# Editing a minibinder against a Planctomycetota sulfotransferase

The binder covers a patch of helix and neighbouring loops on its target, a sulfotransferase family protein from Planctomycetota. This surface mixes charged, polar and nonpolar side chains, and the 63-residue binder meets it mainly with its first helix. All structures and outcomes here are computed, and none has been tested by experiment.

Target sequence: MYALPVGTRTRMRTDAMPIFEKNGRRVAFIHIPKAAGSSVETMFRADGWSTSLYKEAYDGYTVSEQHRTYASVKETVGDLDEIDSFVITRDPLSRLISEWHYQTEKVKSSKLNFDDFVRHVECSLKLHKNYWDNHWRSQVDFLDENIDAVIKMESMNRELPDFLRNKGIMEDPRIPHVNRHEKKSVDGGLHISAESKDRILRMYGRDYVVLGYEPVFPETG

Starting binder sequence: MIKNINFKYSGEASEELMYEFFESTIRVAIASGEMSDLKPDAENKILTFKKDGETYRLKITKI

Structure prediction before any mutation:
């Protein structure tokens, strides 16, 4: 509906996209923002898979194509239901904290208060669920019954290789060592107000229930 | 010296939600240094703030 004024950069289109291809085989990875997407893309590229994002010659869209839901991708990939597919999910609070760090770094050297950020996210989602390029969207909205595997980031080191081997996608999948900076985003120091806890549960209650995460908040003061 | 913005909108969003959205947006802009000096007036749905050396008064009205 409304963007804050001025200086909004054109979002850079990437070659990343939900479909990996190698030797005629296609595998769909539904990329939920802040849920291990870089690690998955790095692993597939290291094994020789290419990403065939349909690069647009024109930037006529405000939403990046790599952040499309399964349903949205199916509108342009008509046989998506026949393609092996997976998605990585993440603890909703950990994911939101990771997004907060991303937004703080994006606005450069300013410290964005976490409670203010949570309030802004909730207000934005109430106006439009796609707000900020699907970055804040509930993870459940990305899912579809035809996805072959829904894998928690917290256990992906075991579950993702098992899936890839069982489907014959990769013989020796090796998840790259990710920057521990993102995993550290949940540790210590962060105060979360009671109001923010309520907002998080309102925004992502479906994620907690459907994906089987426990709503645990740090006790810091 | 104060620049008045009368924001009139229609749709499903309540006046309270639209006010809260703009307030939260301005607080993000303050964190980035793009705005300052926010003075909220929730009863009248008015937000007063500074941007680029100018003082703005934003009134939000659902039509």
């Amino acid at each position: 509906m409304y963007a804050l004024p001025v200086g909004t950069r054109t979002r850079m289109r990437t070659d990343a996209m939900p479909i990996f291809e190698k030797n005629g085989r296609r595998v769909a990875f539904i990329h939920i923002p802040k849920a291990a997407g870089s690690s998955v893309e790095t692993m597939f590229r290291a094994d020789g898979w290419s990403t065939s994002l349909y690069k647009e010659a024109y930037d006529g869209y405000t939403v990046s194509e790599q952040h499309r839901t399964y349903a949205s991708v199916k509108e342009t990939v008509g046989d998506l239901d026949e393609i092996d597919s997976f998605v990585i999910t993440r603890d909703p609070l950990s994911r939101l904290i990771s997004e907060w760090h991303y937004q703080t770094e994006k606005v450069k050297s300013s410290k964005l208060n976490f409670d203010d950020f949570v309030r802004h996210v909730e207000c934005s989602l109430k106006l439009h669920k796609n707000y900020w390029d699907n970055h804040w969207r509930s993870q459940v909205d990305f899912l579809d019954e035809n996805i072959d595997a829904v894998i928690k980031m917290e256990s992906m080191n075991r579950e993702l290789p098992d899936f890839l081997r069982n489907k014959g996608i990769m013989e020796d999948p090796r998840i790259p060592h990710v920057n521990r900076h993102e995993k550290k985003s949940v540790d210590g120091g962060l105060h979360i107000s009671a109001e923010s806890k309520d907002r998080i549960l309102r925004m992502y209650g479906r994620d907690y229930v459907v994906l089987g995460y426990e709503p645990v908040f740090p006790e810091t003061g | 010296m104060i620049k008045n913005i009368n924001f009139k909108y229609s749709g499903e969003a309540s006046e309270e939600l639209m006010y809260e959205f703009f307030e939260s947006t301005i607080r993000v802009a303050i964190a980035s240094g793009e705005m300052s000096d926010l003075k909220p007036d929730a009863e009248n749905k008015i937000l007063t703030f500074k941007k680029d050396g100018e003082t703005y008064r934003l009134k939000i009205t659902k039509i």

Each design is made from the running best and compared with it, beginning with the starting binder.

1. What does A13G + E23M do, when the binder's loop residue A13 grazes target L127 and its helix residue E23 forms a salt bridge with target R119? Predicted binding is greatly reduced, and no reliable pose emerges. Methionine cannot pair with arginine's charge and glycine loosens the backbone, so either edit could be responsible.

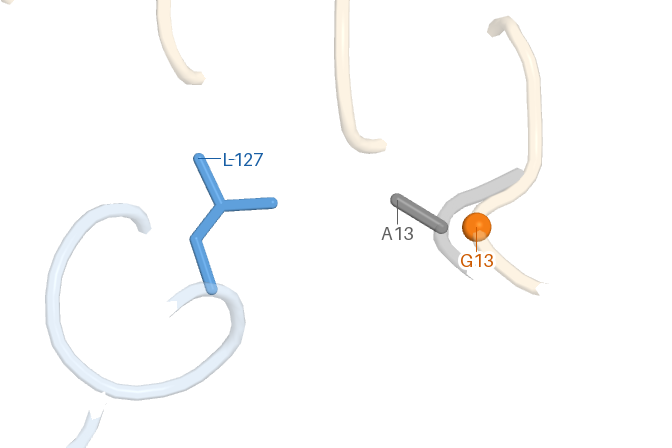
A13G beside target L127, with old side chains gray, new ones orange and target residues blue. These views use one predicted model apiece and draw its polar contacts as dashes; the text follows the consensus of the predictions, so the two can differ.

2. How does F7M + F21N + T25V fare? Binder F7, on the first strand, touches target Y2; on the helix, F21 rests against target C123, S124, L127 and Y131, and T25 against L4. The design ranks far lower, with no dependable placement. Trading a broad ring for a small polar asparagine is a plausible cause, though it is not tested alone.

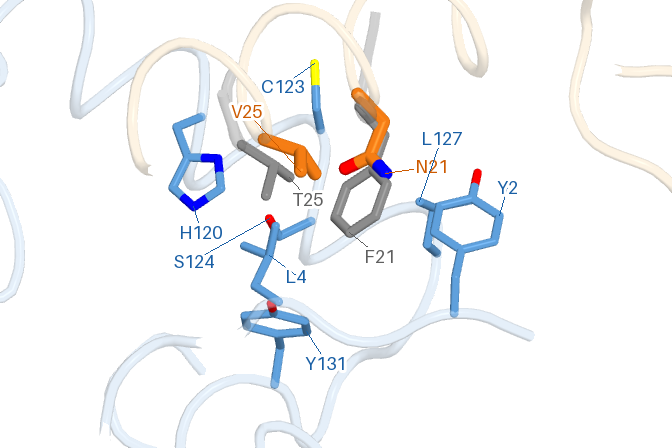
F21N and T25V with target Y2, L4, H120, C123, S124, L127 and Y131.

3. What about F21Y + V28W, which changes that same ring and a helix valine touching target H120? Computed binding rises sharply, and this becomes the running best. Binder Y21 lies against target H120, C123, S124 and L127 and hydrogen-bonds to Y131. Binder W28 reaches target Q103, K108, L112, F117 and H120 and hydrogen-bonds to S110. Binder A31 also gains a backbone hydrogen bond to target K111, and binder E34 a salt bridge to K108. Both new side chains probably help by combining a broad surface with a polar group.

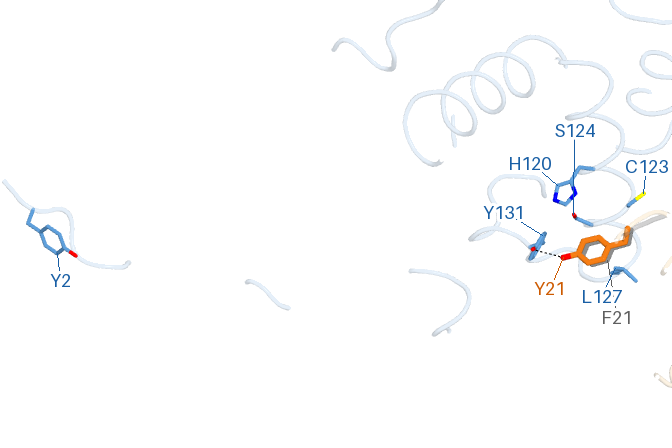
F21Y with target Y2, H120, C123, S124, L127 and Y131.

4. What follows from L17E + Y21H + S32T? Along the binder helix, L17 contacts target C123, K126 and L127, Y21 bonds to Y131, and S32 touches K108. Predicted binding falls steeply, and the pose is uncertain. A charge at 17 may suit that largely nonpolar spot poorly, and histidine is shorter than tyrosine.

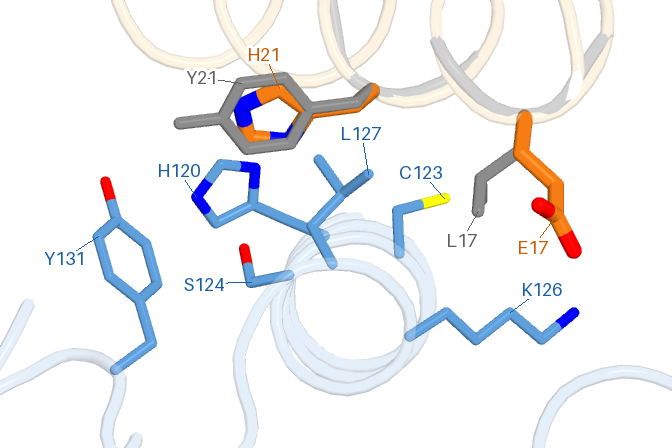
Y21H and L17E with target H120, C123, S124, K126, L127 and Y131.

5. What happens with L17Y + E23R + S24E, where binder L17 sits against target L127, E23 pairs with R119 and S24 hydrogen-bonds to H120? It ranks much lower and finds no convincing pose. Arginine would face a like charge, while the larger residues at 17 and 24 may crowd the interface.

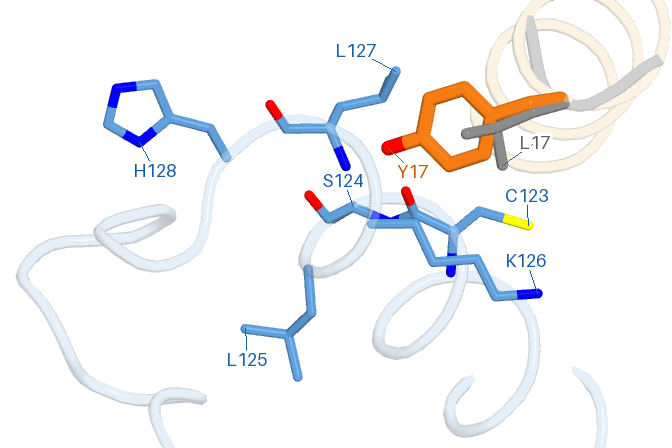
L17Y with target C123, S124, L125, K126, L127 and H128.

6. How does E20D + Y21F compare? Binder E20 lies against target R119 and C123 and forms salt bridges with R119 and R199, while Y21 bonds to Y131. Computed binding goes down. D20 keeps only the R119 bridge, F21 stays nestled but cannot hydrogen-bond, and the binder's links to target K108 and the K111 backbone disappear. Glutamate's reach, tyrosine's hydroxyl or both seem to matter.

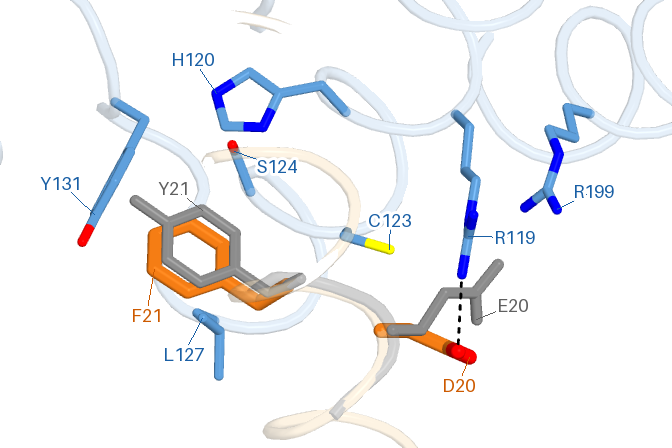
Y21F and E20D with target R119, H120, C123, S124, L127, Y131 and R199.

7. Where does A13P + W28V + S32A land, given that binder A13 grazes target L127, W28 spans Q103, K108, L112, F117 and H120, and S32 touches K108? It falls far below the running best, with no trustworthy pose. Losing tryptophan's wide contact and its bond to target S110 is the likeliest explanation.

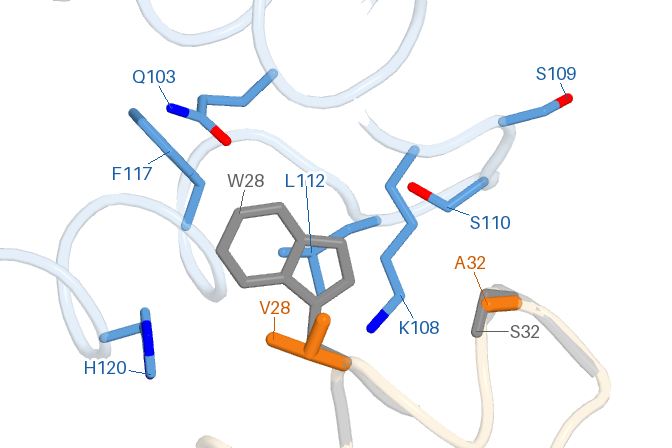
W28V and S32A with target Q103, K108, S109, S110, L112, F117 and H120.

8. What is the effect of L17I + Y21I + E23M? Binder L17 and Y21 both contact target C123 and L127, and E23 pairs with R119. Predicted binding is heavily reduced, and the binder has no settled position. The new residues are all nonpolar, which apparently cannot make up for a lost ring, hydrogen bond and salt bridge.

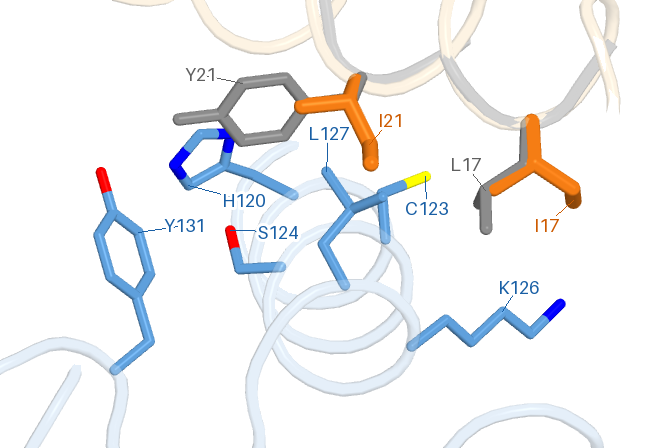
Y21I and L17I with target H120, C123, S124, K126, L127 and Y131.

9. And L17Y + M18Q + E23M, where binder L17 and M18 touch target L127 and E23 bridges to R119? Computed binding drops a long way, leaving no reliable pose. The edits may disturb both the nonpolar cover over L127 and the charge pairing, and their effects cannot be separated.

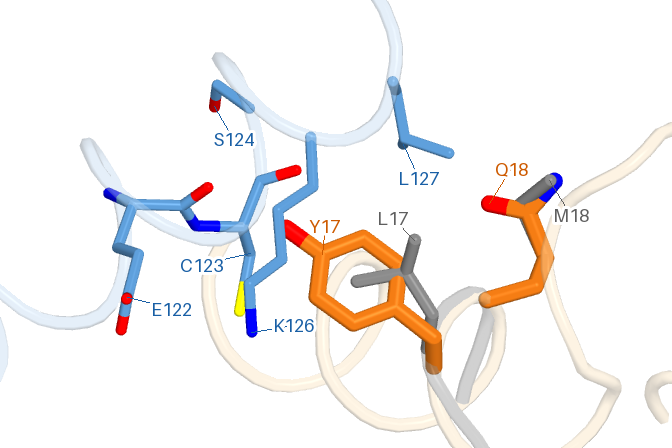
L17Y and M18Q with target E122, C123, S124, K126 and L127.

10. What comes of I5V + E15L + S24T? Binder I5, on the first strand, and E15, on the helix, have no steady target contact, while S24 bonds to target H120. Predicted binding is improved, making this the running best. T24 keeps that bond and also touches target R119, perhaps thanks to its extra methyl group. Binder F22 now meets target Y2, though binder S32 and E34 lose their hold on K108. V5 and L15 make no steady contact but could contribute through the fold.

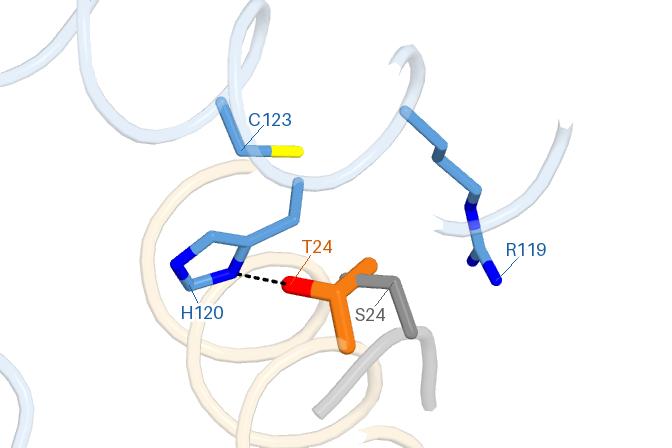
S24T with target R119, H120 and C123.

11. How does F22N + E23S + A31M turn out, with binder F22 on target Y2, E23 paired with R119 and A31 against L112? The design ranks far lower and has no dependable pose. The salt bridge is no longer possible, and methionine may be too large where the helix approaches the target loop.

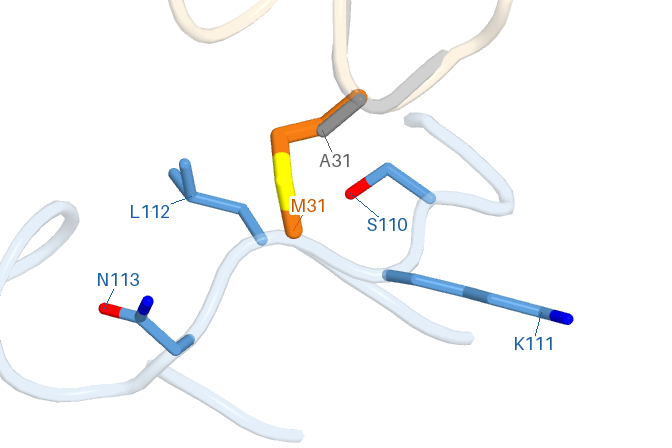
A31M with target S110, K111, L112 and N113.

12. What does F22I + T25S bring, when binder F22 rests on target Y2 and T25 only brushes H120? Computed binding goes down. I22 hardly reaches Y2, and S25 still brushes H120. Binder W28 gains target W136 but loses K108 and its bond to S110, so a small shift around the tryptophan may be the cost.

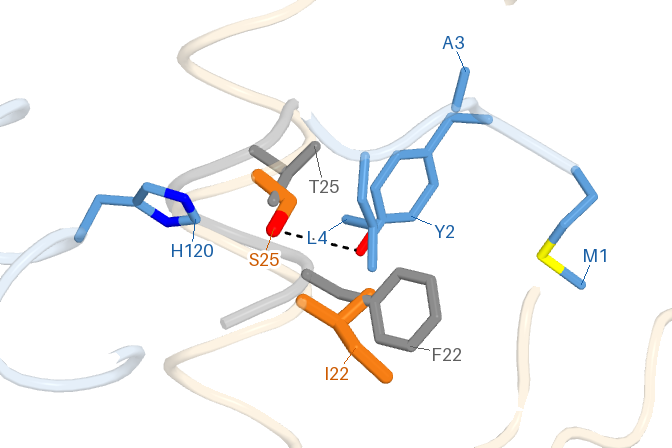
F22I and T25S with target M1, Y2, A3, L4 and H120.

13. What about T25S + I30V + S32A? On the binder helix, T25 grazes target H120, I30 has no steady contact, and S32 grazes K108 and S110. This ranks higher and takes over as the running best. S25 and A32 touch the target only lightly, and V30 has no steady contact. Binder E34 regains its salt bridge to target K108, while binder F22 loses Y2 and W28 loses K108. Smaller side chains may let the helix settle, but no single edit can be credited.

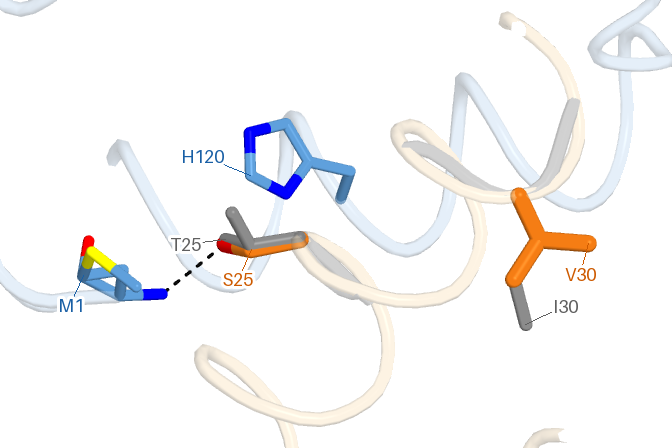
T25S and I30V with target M1 and H120.

14. What happens with Y9F + F22V + T48I, when none of these binder residues, two on strands and F22 on the helix, steadily touches the target? Predicted binding is reduced. V22 grazes target P5, and binder E34 no longer lies closely against K108. These small contact changes do not clearly explain the result.

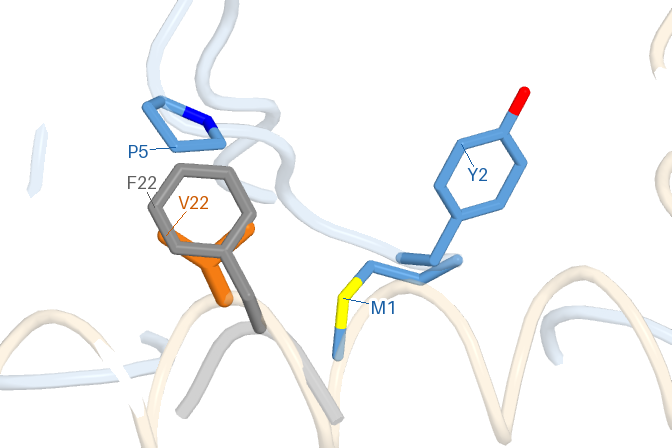
F22V with target M1, Y2 and P5.

15. How does I2T + W28V fare? Binder I2 is a loop residue with no steady contact, whereas W28 touches target Q103, L112, F117 and H120 and bonds to S110. Computed binding goes down sharply. V28 keeps only H120, and the pose shifts: binder A31 loses target K111, while binder F7, Y9 and S10 meet Y2. Since T2 makes no steady contact either, the missing tryptophan is the probable cause.

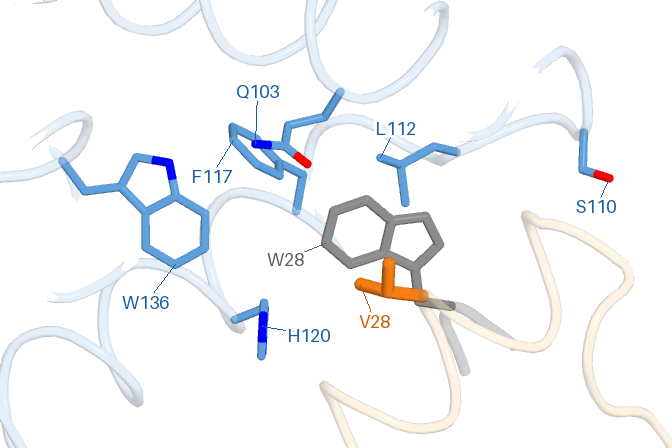
W28V with target Q103, S110, L112, F117, H120 and W136.

16. What follows from E20D + A31L + A32V, where binder E20 bridges target R119 and R199, A31 sits against K111 and L112, and A32 grazes S109 and S110? It ranks much lower and adopts a different pose. D20 grazes target K108, L31 has no steady contact, and V32 meets target V63. A shorter acid and a bulkier helix end may together disfavor the earlier fit.

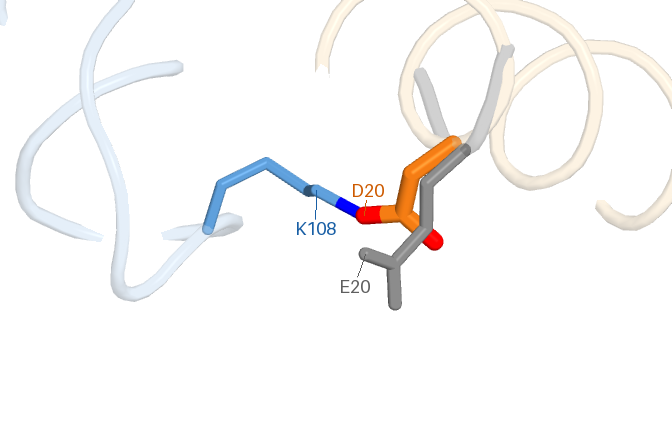
E20D with target K108.

17. Where does L17F + A32L land, with binder L17 on target C123, K126 and L127 and A32 brushing S109 and S110? Predicted binding is greatly reduced, and no pose is convincing. Both edits add bulk, which either site may lack room for.

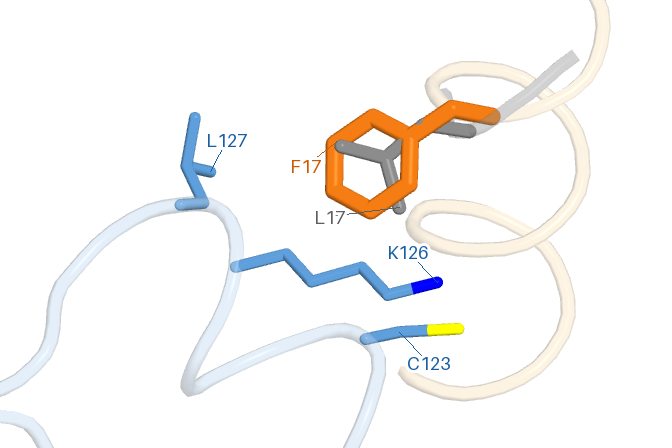
L17F with target C123, K126 and L127.

The overall best is design 13, which carries I5V + E15L + F21Y + S24T + T25S + V28W + I30V + S32A. It ranks far above the start, and its interface is predicted with confidence.

Final binder sequence: MIKNVNFKYSGEASLELMYEYFETSIRWAVAAGEMSDLKPDAENKILTFKKDGETYRLKITKI

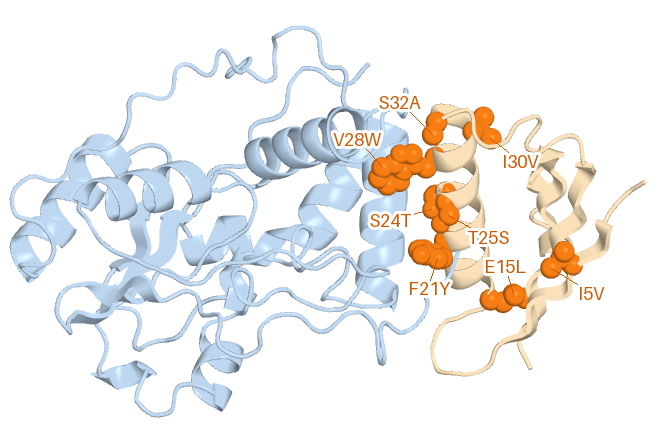
The final complex, with the target pale blue, the binder pale orange and side chains that differ from the start as orange spheres.

The predictions favor a binder helix with two aromatic anchors: tyrosine at 21, covering target C123, S124 and L127 and bonding to Y131, and tryptophan at 28, lying against Q103, L112, F117 and H120 and bonding to S110. Between them, a small hydroxyl side chain at 24, threonine in the best design, suits target H120. Glutamates at binder 20 and 23 pair with target R119, with E20 also reaching R199, and binder E34 pairs with K108. Leucine at 17 fits against target L127, and alanines at 31 and 32 sit close to the target loop.

The predictions disfavor shrinking either anchor, shortening E20, removing the negative charge at 23, replacing L17 or adding bulk at 31 and 32. Because every design combines edits, these preferences are inferences from patterns across designs.